# Side-chain substitutions in a minibinder against FlhD

A leucine on the flagellar transcriptional regulator FlhD, from Burkholderiaceae, stood out in the site covered by this 86-residue minibinder, with side chains from the binder's third and fourth helices gathered around it. All structures and binding effects described here were computed, and none is an experimental finding.

Target sequence: MNSAETLQSIQELNLSYLALAQRLLRDDRAAGMFRLGLSERVADLLAGLTLAQIVKLAACNQLLCFFRINDHQMLSVLATPAKHIDVARTHAAVLLAGQPAEQFA

Starting binder sequence: SRLLEKFEELERRRENVTHEELNEFIEEAGEAQIELAKKFGLPKMYILLGYKLVDKLKSMSIDEKIRELREFIDYYIEIVEEAEAN

Predicted starting complex, target first:
């Protein structure tokens, strides 16, 4: 994949991410904030963006989302050969790895 | 062009416009937006956008559809004109 293809892939991901994020927040603000790891202020701003504003933001050359898992031991558990993986426990670990403090308020 | 004139007609009579009329326009606008992206070589994000534009707008109120369509059309024309100049 060349540099131009990489930049287009980043923009496509940003657009898809923003569209999904806005839908999650508009459907259920508290659940959306929790699933996305967003503060209340950021969530409210994101939920209120117009289509044109989403497009402008998605055209960024940088990924707008971050990889939630930053603990190599957690990631190693997910990489373990699959028939012993507890999907519910795995999803809980992903959520807790990136959880912002306001989710407990 | 013809779609812009159609939108302006819908905008003028917005109190009498139905969701079905706007959704039909939104589908036509999404197709036209994709064709313009291909014609002027815009990034593939704008192809994906055409599919997302329809889904996002169809769930909105009449007033929101018209407002967001106007803003998007104006912005998209700017994007196309910049691509044409390059």
């Amino acid at each position: 994949m060349n540099s131009a293809e990489t930049l287009q892939s980043i923009q496509e991901l940003n657009l898809s991410y923003l569209a999904l994020a806005q839908r999650l927040l508009r459907d259920d603000r508290a659940a959306g904030m929790f699933r996305l790891g967003l503060s209340e202020r950021v969530a409210d701003l994101l939920a209120g963006l117009t289509l044109a504003q989403i497009v402008k933001l998605a055209a960024c050359n940088q990924l707008l989302c971050f990889f939630r898992i930053n603990d190599h031991q957690m990631l190693s558990v997910l990489a373990t050969p699959a028939k012993h993986i507890d999907v519910a426990r795995t999803h809980a670990a992903v959520l807790l790895a990136g959880q912002p403090a306001e989710q407990f308020a | 062009s013809r779609l812009l004139e159609k939108f302006e007609e819908l905008e003028r009579r917005r109190e009498n416009v139905t969701h079905e009329e706007l959704n039909e326009f939104i589908e036509e606008a999404g197709e036209a937006q994709i064709e313009l992206a291909k014609k002027f070589g815009l990034p593939k994000m704008y192809i994906l956008l055409g599919y997302k534009l329809v889904d996002k707008l169809k769930s909105m109120s009449i007033d929101e559809k018209i407002r967001e369509l106007r803003e998007f059309i104006d912005y998209y024309i700017e994007i196309v004109e910049e691509a044409e100049a390059n």

Each mutant was made from the working design, meaning the best binder so far, and compared with it. Every substitution was in the binder.

1. L49R replaced a helix 3 leucine that rested against target L15 and V55. In this binder, the substitution was predicted to reduce binding sharply. No reliable complex emerged, probably because a charge was poorly tolerated on that hydrophobic surface.

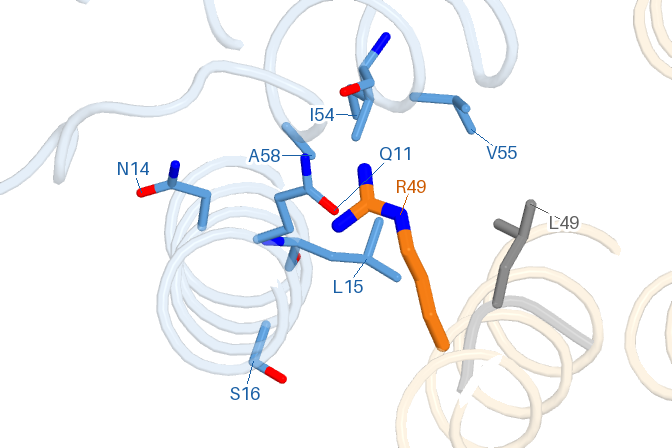
L49R laid onto the earlier pose near target L15 and V55, with the old side chain gray, the new one orange and target residues blue. Here and below, any dashes link polar atoms that lie close in one sampled model; the text follows the consensus of the predictions, so the two can differ.

2. K44L changed a helix 3 lysine that only grazed target Q8 and E12. The mutant's computed classification was strongly affinity-reducing. Its position on the target was uncertain, and the lysine's slight contacts did not explain so large a loss, though leucine may have suited these polar neighbors poorly.

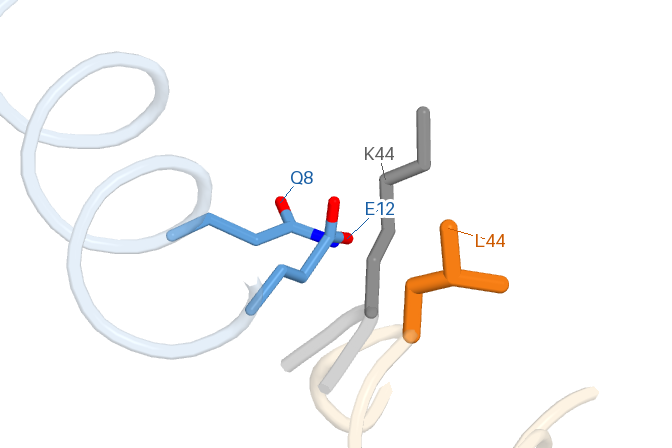
K44L beside target Q8 and E12.

3. L53W enlarged a helix 3 residue in contact with target L51. The prediction: a far worse binder. No dependable binding geometry was found, and the bulky indole may have lacked room where leucine had fitted.

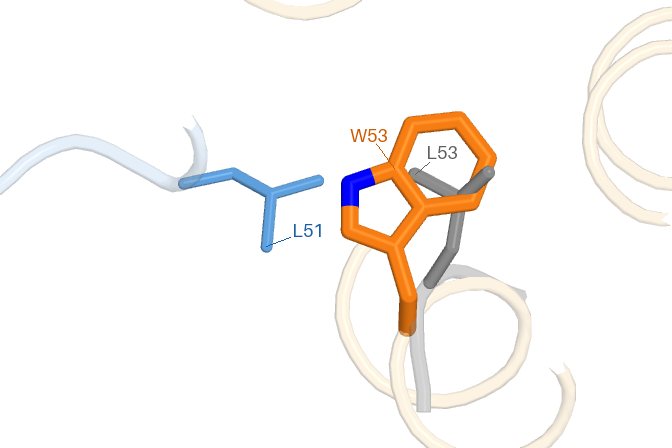
L53W overlaid on the earlier pose, with target L51.

4. E68R reversed the charge of a helix 4 glutamate that touched target T50 and hydrogen-bonded to the backbone of target L51. Here the substitution greatly reduced modelled binding. The mutant could not be placed with confidence, plausibly because arginine cannot take over a carboxylate's role as a hydrogen-bond acceptor.

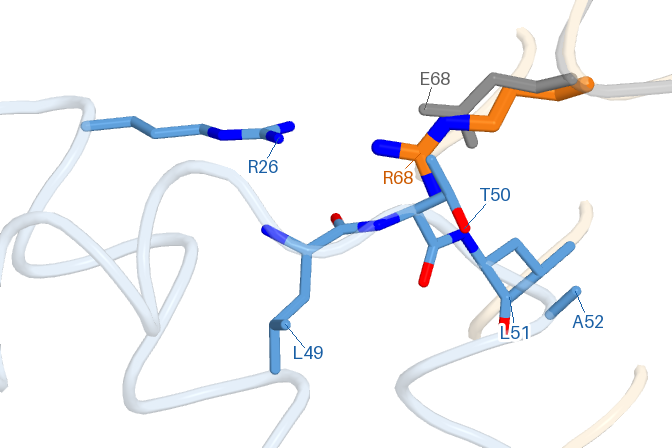
E68R overlaid on the earlier pose, near target R26, T50 and L51.

5. M45V shortened a helix 3 methionine that spanned target Q11, L15, A58 and A59. The prediction classed this mutant as strongly affinity-reducing. Its contacts were unresolved, but a short, branched valine probably could not cover the same patch.

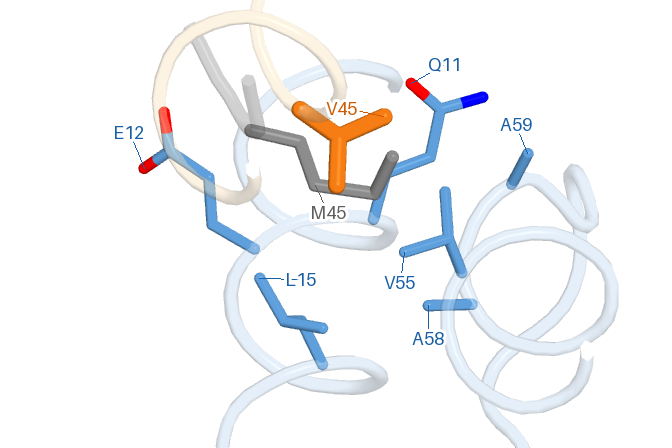
M45V among target Q11, L15, A58 and A59.

6. F72M exchanged a helix 4 ring lying against target L51 for a flexible chain. The computed result: a worse binder. The complex was poorly defined, and methionine may have supported the local packing less well than a rigid ring.

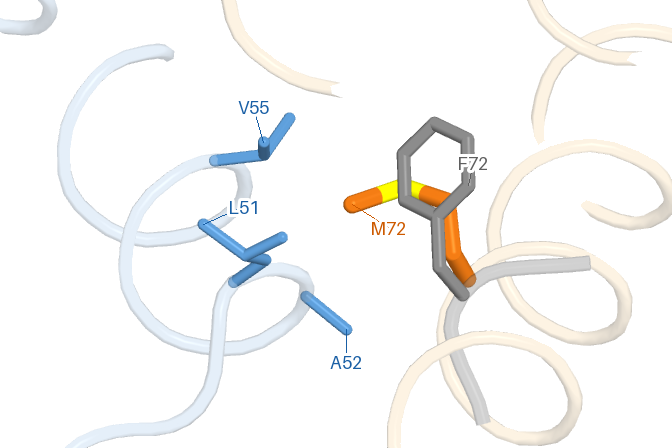
F72M near target L51, A52 and V55.

7. Y46F removed the hydroxyl from a helix 3 tyrosine that leaned on target V55. In this binder, Y46F lowered predicted binding. No trustworthy arrangement resulted. The tyrosine had shown no hydrogen bond to the target, so its contacts left the loss unexplained.

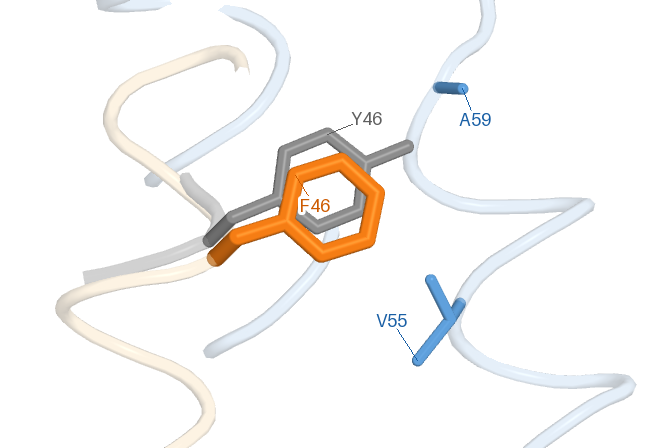
Y46F beside target V55 and A59.

8. F72V put a small, branched residue in place of the phenylalanine touching target L51. Its predicted classification was strongly affinity-reducing. As with methionine, no reliable placement emerged. The larger penalty for valine suggested that side-chain bulk mattered here, at least in the starting design.

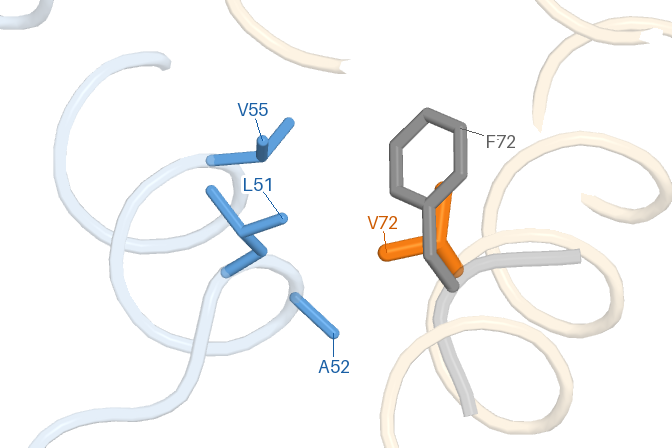
F72V near target L51, A52 and V55.

9. Y75W widened a helix 4 aromatic residue that lay across target V55 and K56. The modelled outcome: a worse binder. The new contacts could not be established, though the larger ring or the missing hydroxyl could have disturbed the fit.

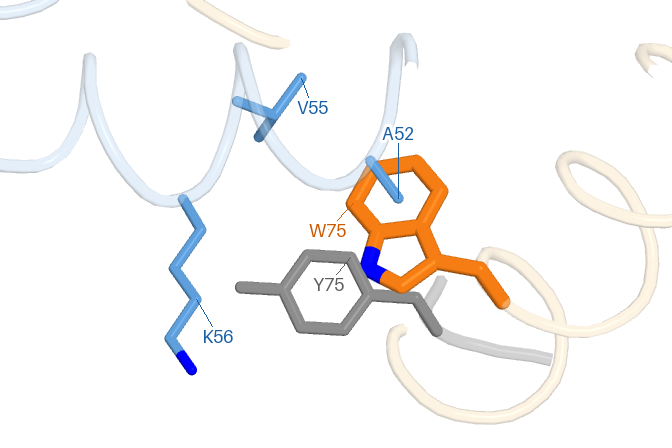
Y75W with target A52, V55 and K56.

10. L49Y introduced an aromatic ring where leucine had met target L15 and V55. In this binder, it boosted predicted binding greatly, and it entered the working design. Y49 lay against target L51, A52 and V55. Elsewhere, binder L48, E71 and F72 lost contact with target L15, A52 and L51, respectively. A broad, uncharged ring apparently covered this hydrophobic patch well enough to outweigh those losses, without the charge that arginine had brought.

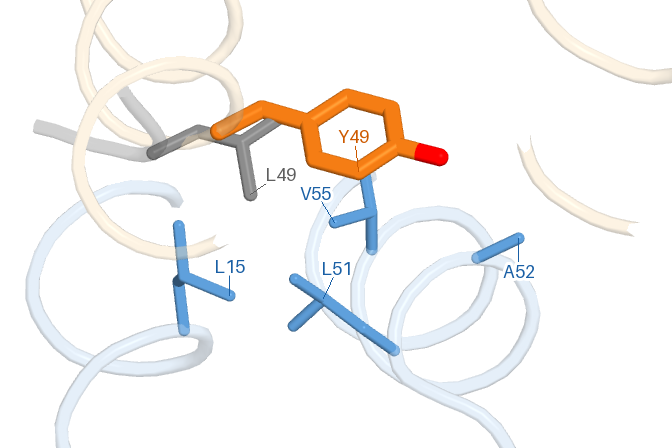
L49Y among target L15, L51, A52 and V55.

11. P43L replaced the loop proline just before helix 3, which touched target Q8. The mutant was computed to be affinity-reducing. The leucine met target L7 instead. Binder K44 and M45 gained contact with target Q8 and V55, respectively, while binder K56 lost its packing against target L51. Proline's rigidity may have helped position the start of the helix.

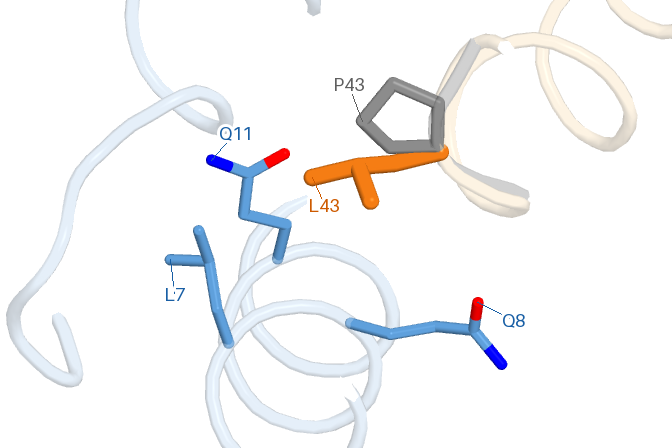
P43L near target L7, Q8 and Q11.

12. K44N placed a neutral amide at the lysine that now rested on target E12. The prediction: essentially no change in binding, so lysine stayed. Asparagine kept that contact and added a hydrogen bond to E12, perhaps offsetting the loss of positive charge.

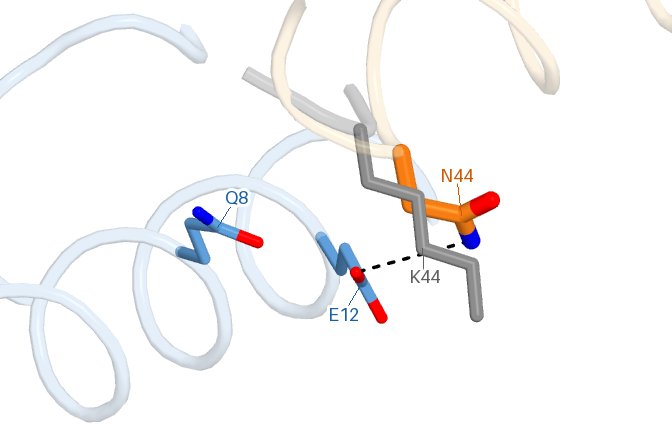
K44N beside target Q8 and E12.

13. E68L removed the carboxylate that sat by target T50 and bonded to the backbone of target L51. In this binder, the substitution was expected to cut binding severely. No credible complex was obtained. Leucine, like arginine, lacks a side-chain acceptor, which pointed to the lost hydrogen bond as the shared cause.

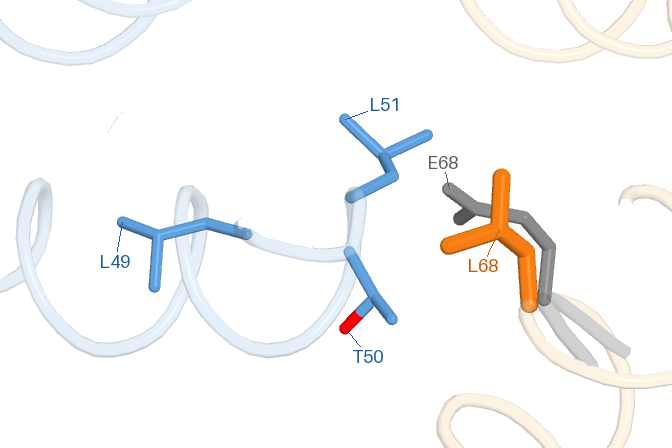
E68L overlaid on the earlier pose, with target L49, T50 and L51.

14. K44R kept the positive charge of the lysine touching target E12 but spread it over a guanidinium group. The mutant's predicted classification was affinity-enhancing, and the working design became K44R/L49Y. Arginine formed salt bridges with target E5 and E12, packed against Q8 and E12, and hydrogen-bonded to Q8 through both backbone and side chain. Binder L48 also shifted from target E12 back to L15. Arginine's reach and multiple donors probably let it link polar groups that lysine and asparagine could not.

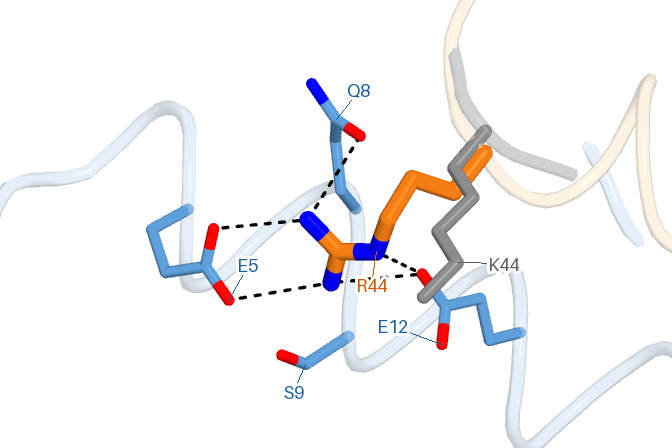
K44R among target E5, Q8, S9 and E12.

15. R44V exchanged that arginine, with its links to target E5, Q8 and E12, for a small hydrophobic residue. The computed verdict: a far worse binder. Valine retained only packing against E12. Binder L48 also lost target L15, and binder K56 lost its hydrogen bond to target Q22. Together with K44L, this suggested that the position needed a polar side chain.

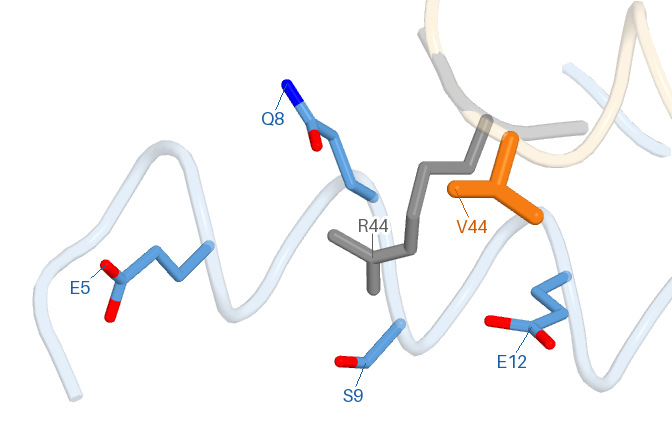
R44V among target E5, Q8, S9 and E12.

16. K52L removed the charge from a helix 3 residue lying against target A19 and L51. In this binder, K52L boosted modelled binding, and it was carried forward. Leucine kept both contacts and added target L15. Binder R44 traded its side-chain hydrogen bond to target Q8 for one to S9 and stopped packing against E12, while binder K56 lost its bond to target Q22. A wholly nonpolar side chain probably matched these hydrophobic neighbors better than lysine had.

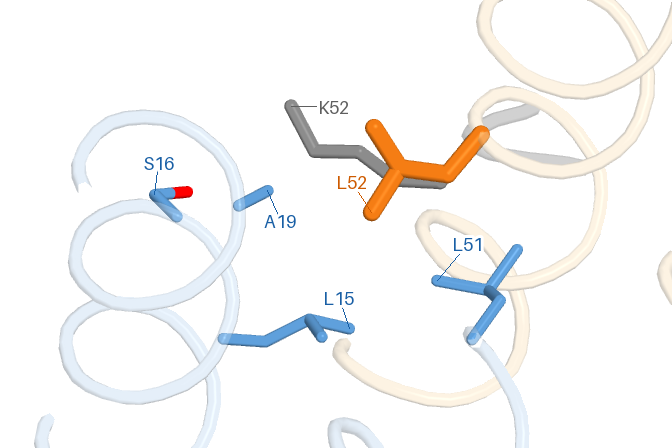
K52L near target L15, S16, A19 and L51.

17. R67F replaced a helix 4 arginine that only brushed target G48 and T50. The prediction classed the mutant as affinity-neutral, and arginine was retained. Phenylalanine settled against T50, but this contact at the rim apparently added little.

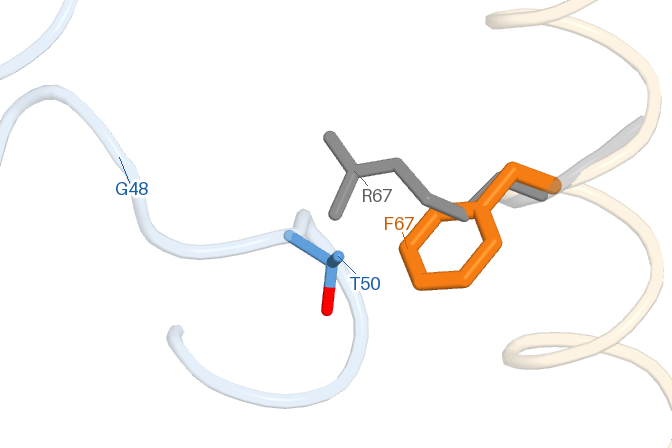
R67F beside target G48 and T50.

The best design overall was K44R/L49Y/K52L. It had a confidently modelled interface and was predicted to bind far better than the starting binder.

Final binder sequence: SRLLEKFEELERRRENVTHEELNEFIEEAGEAQIELAKKFGLPRMYILYGYLLVDKLKSMSIDEKIRELREFIDYYIEIVEEAEAN

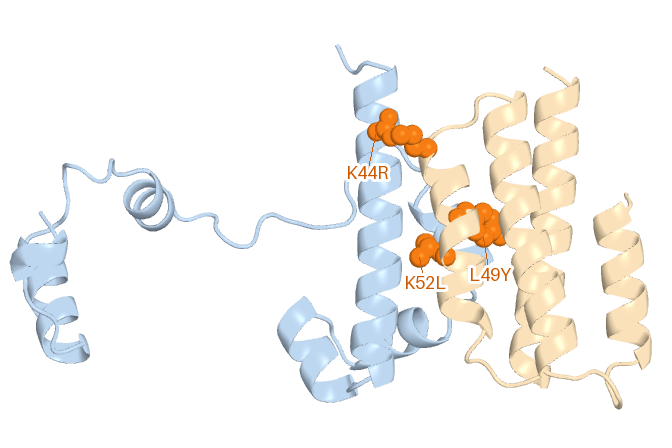
The whole final complex, with the target pale blue, the binder pale orange and the side chains of K44R/L49Y/K52L as orange spheres.

The predictions favored a binder that covered target L15, A19, L51 and V55 with uncharged side chains of the right shape. On binder helix 3, that meant a long methionine at 45, tyrosines at 46 and 49, and leucines at 52 and 53. On helix 4, tyrosine was preferred at 75 and phenylalanine at 72, although the latter was varied only before L49Y removed its contact with the target.

Polar anchors flanked this core. Binder position 44 did best as an arginine paired with target E5 and E12, preceded by proline at 43. Binder position 68 did best as a glutamate accepting a hydrogen bond from the backbone of target L51. Within the binder, the predictions argued against arginine at 49, hydrophobic residues at 44, loss of the acceptor at 68 or the hydroxyl at 46, valine at 45 or 72, and tryptophan at 53 or 75.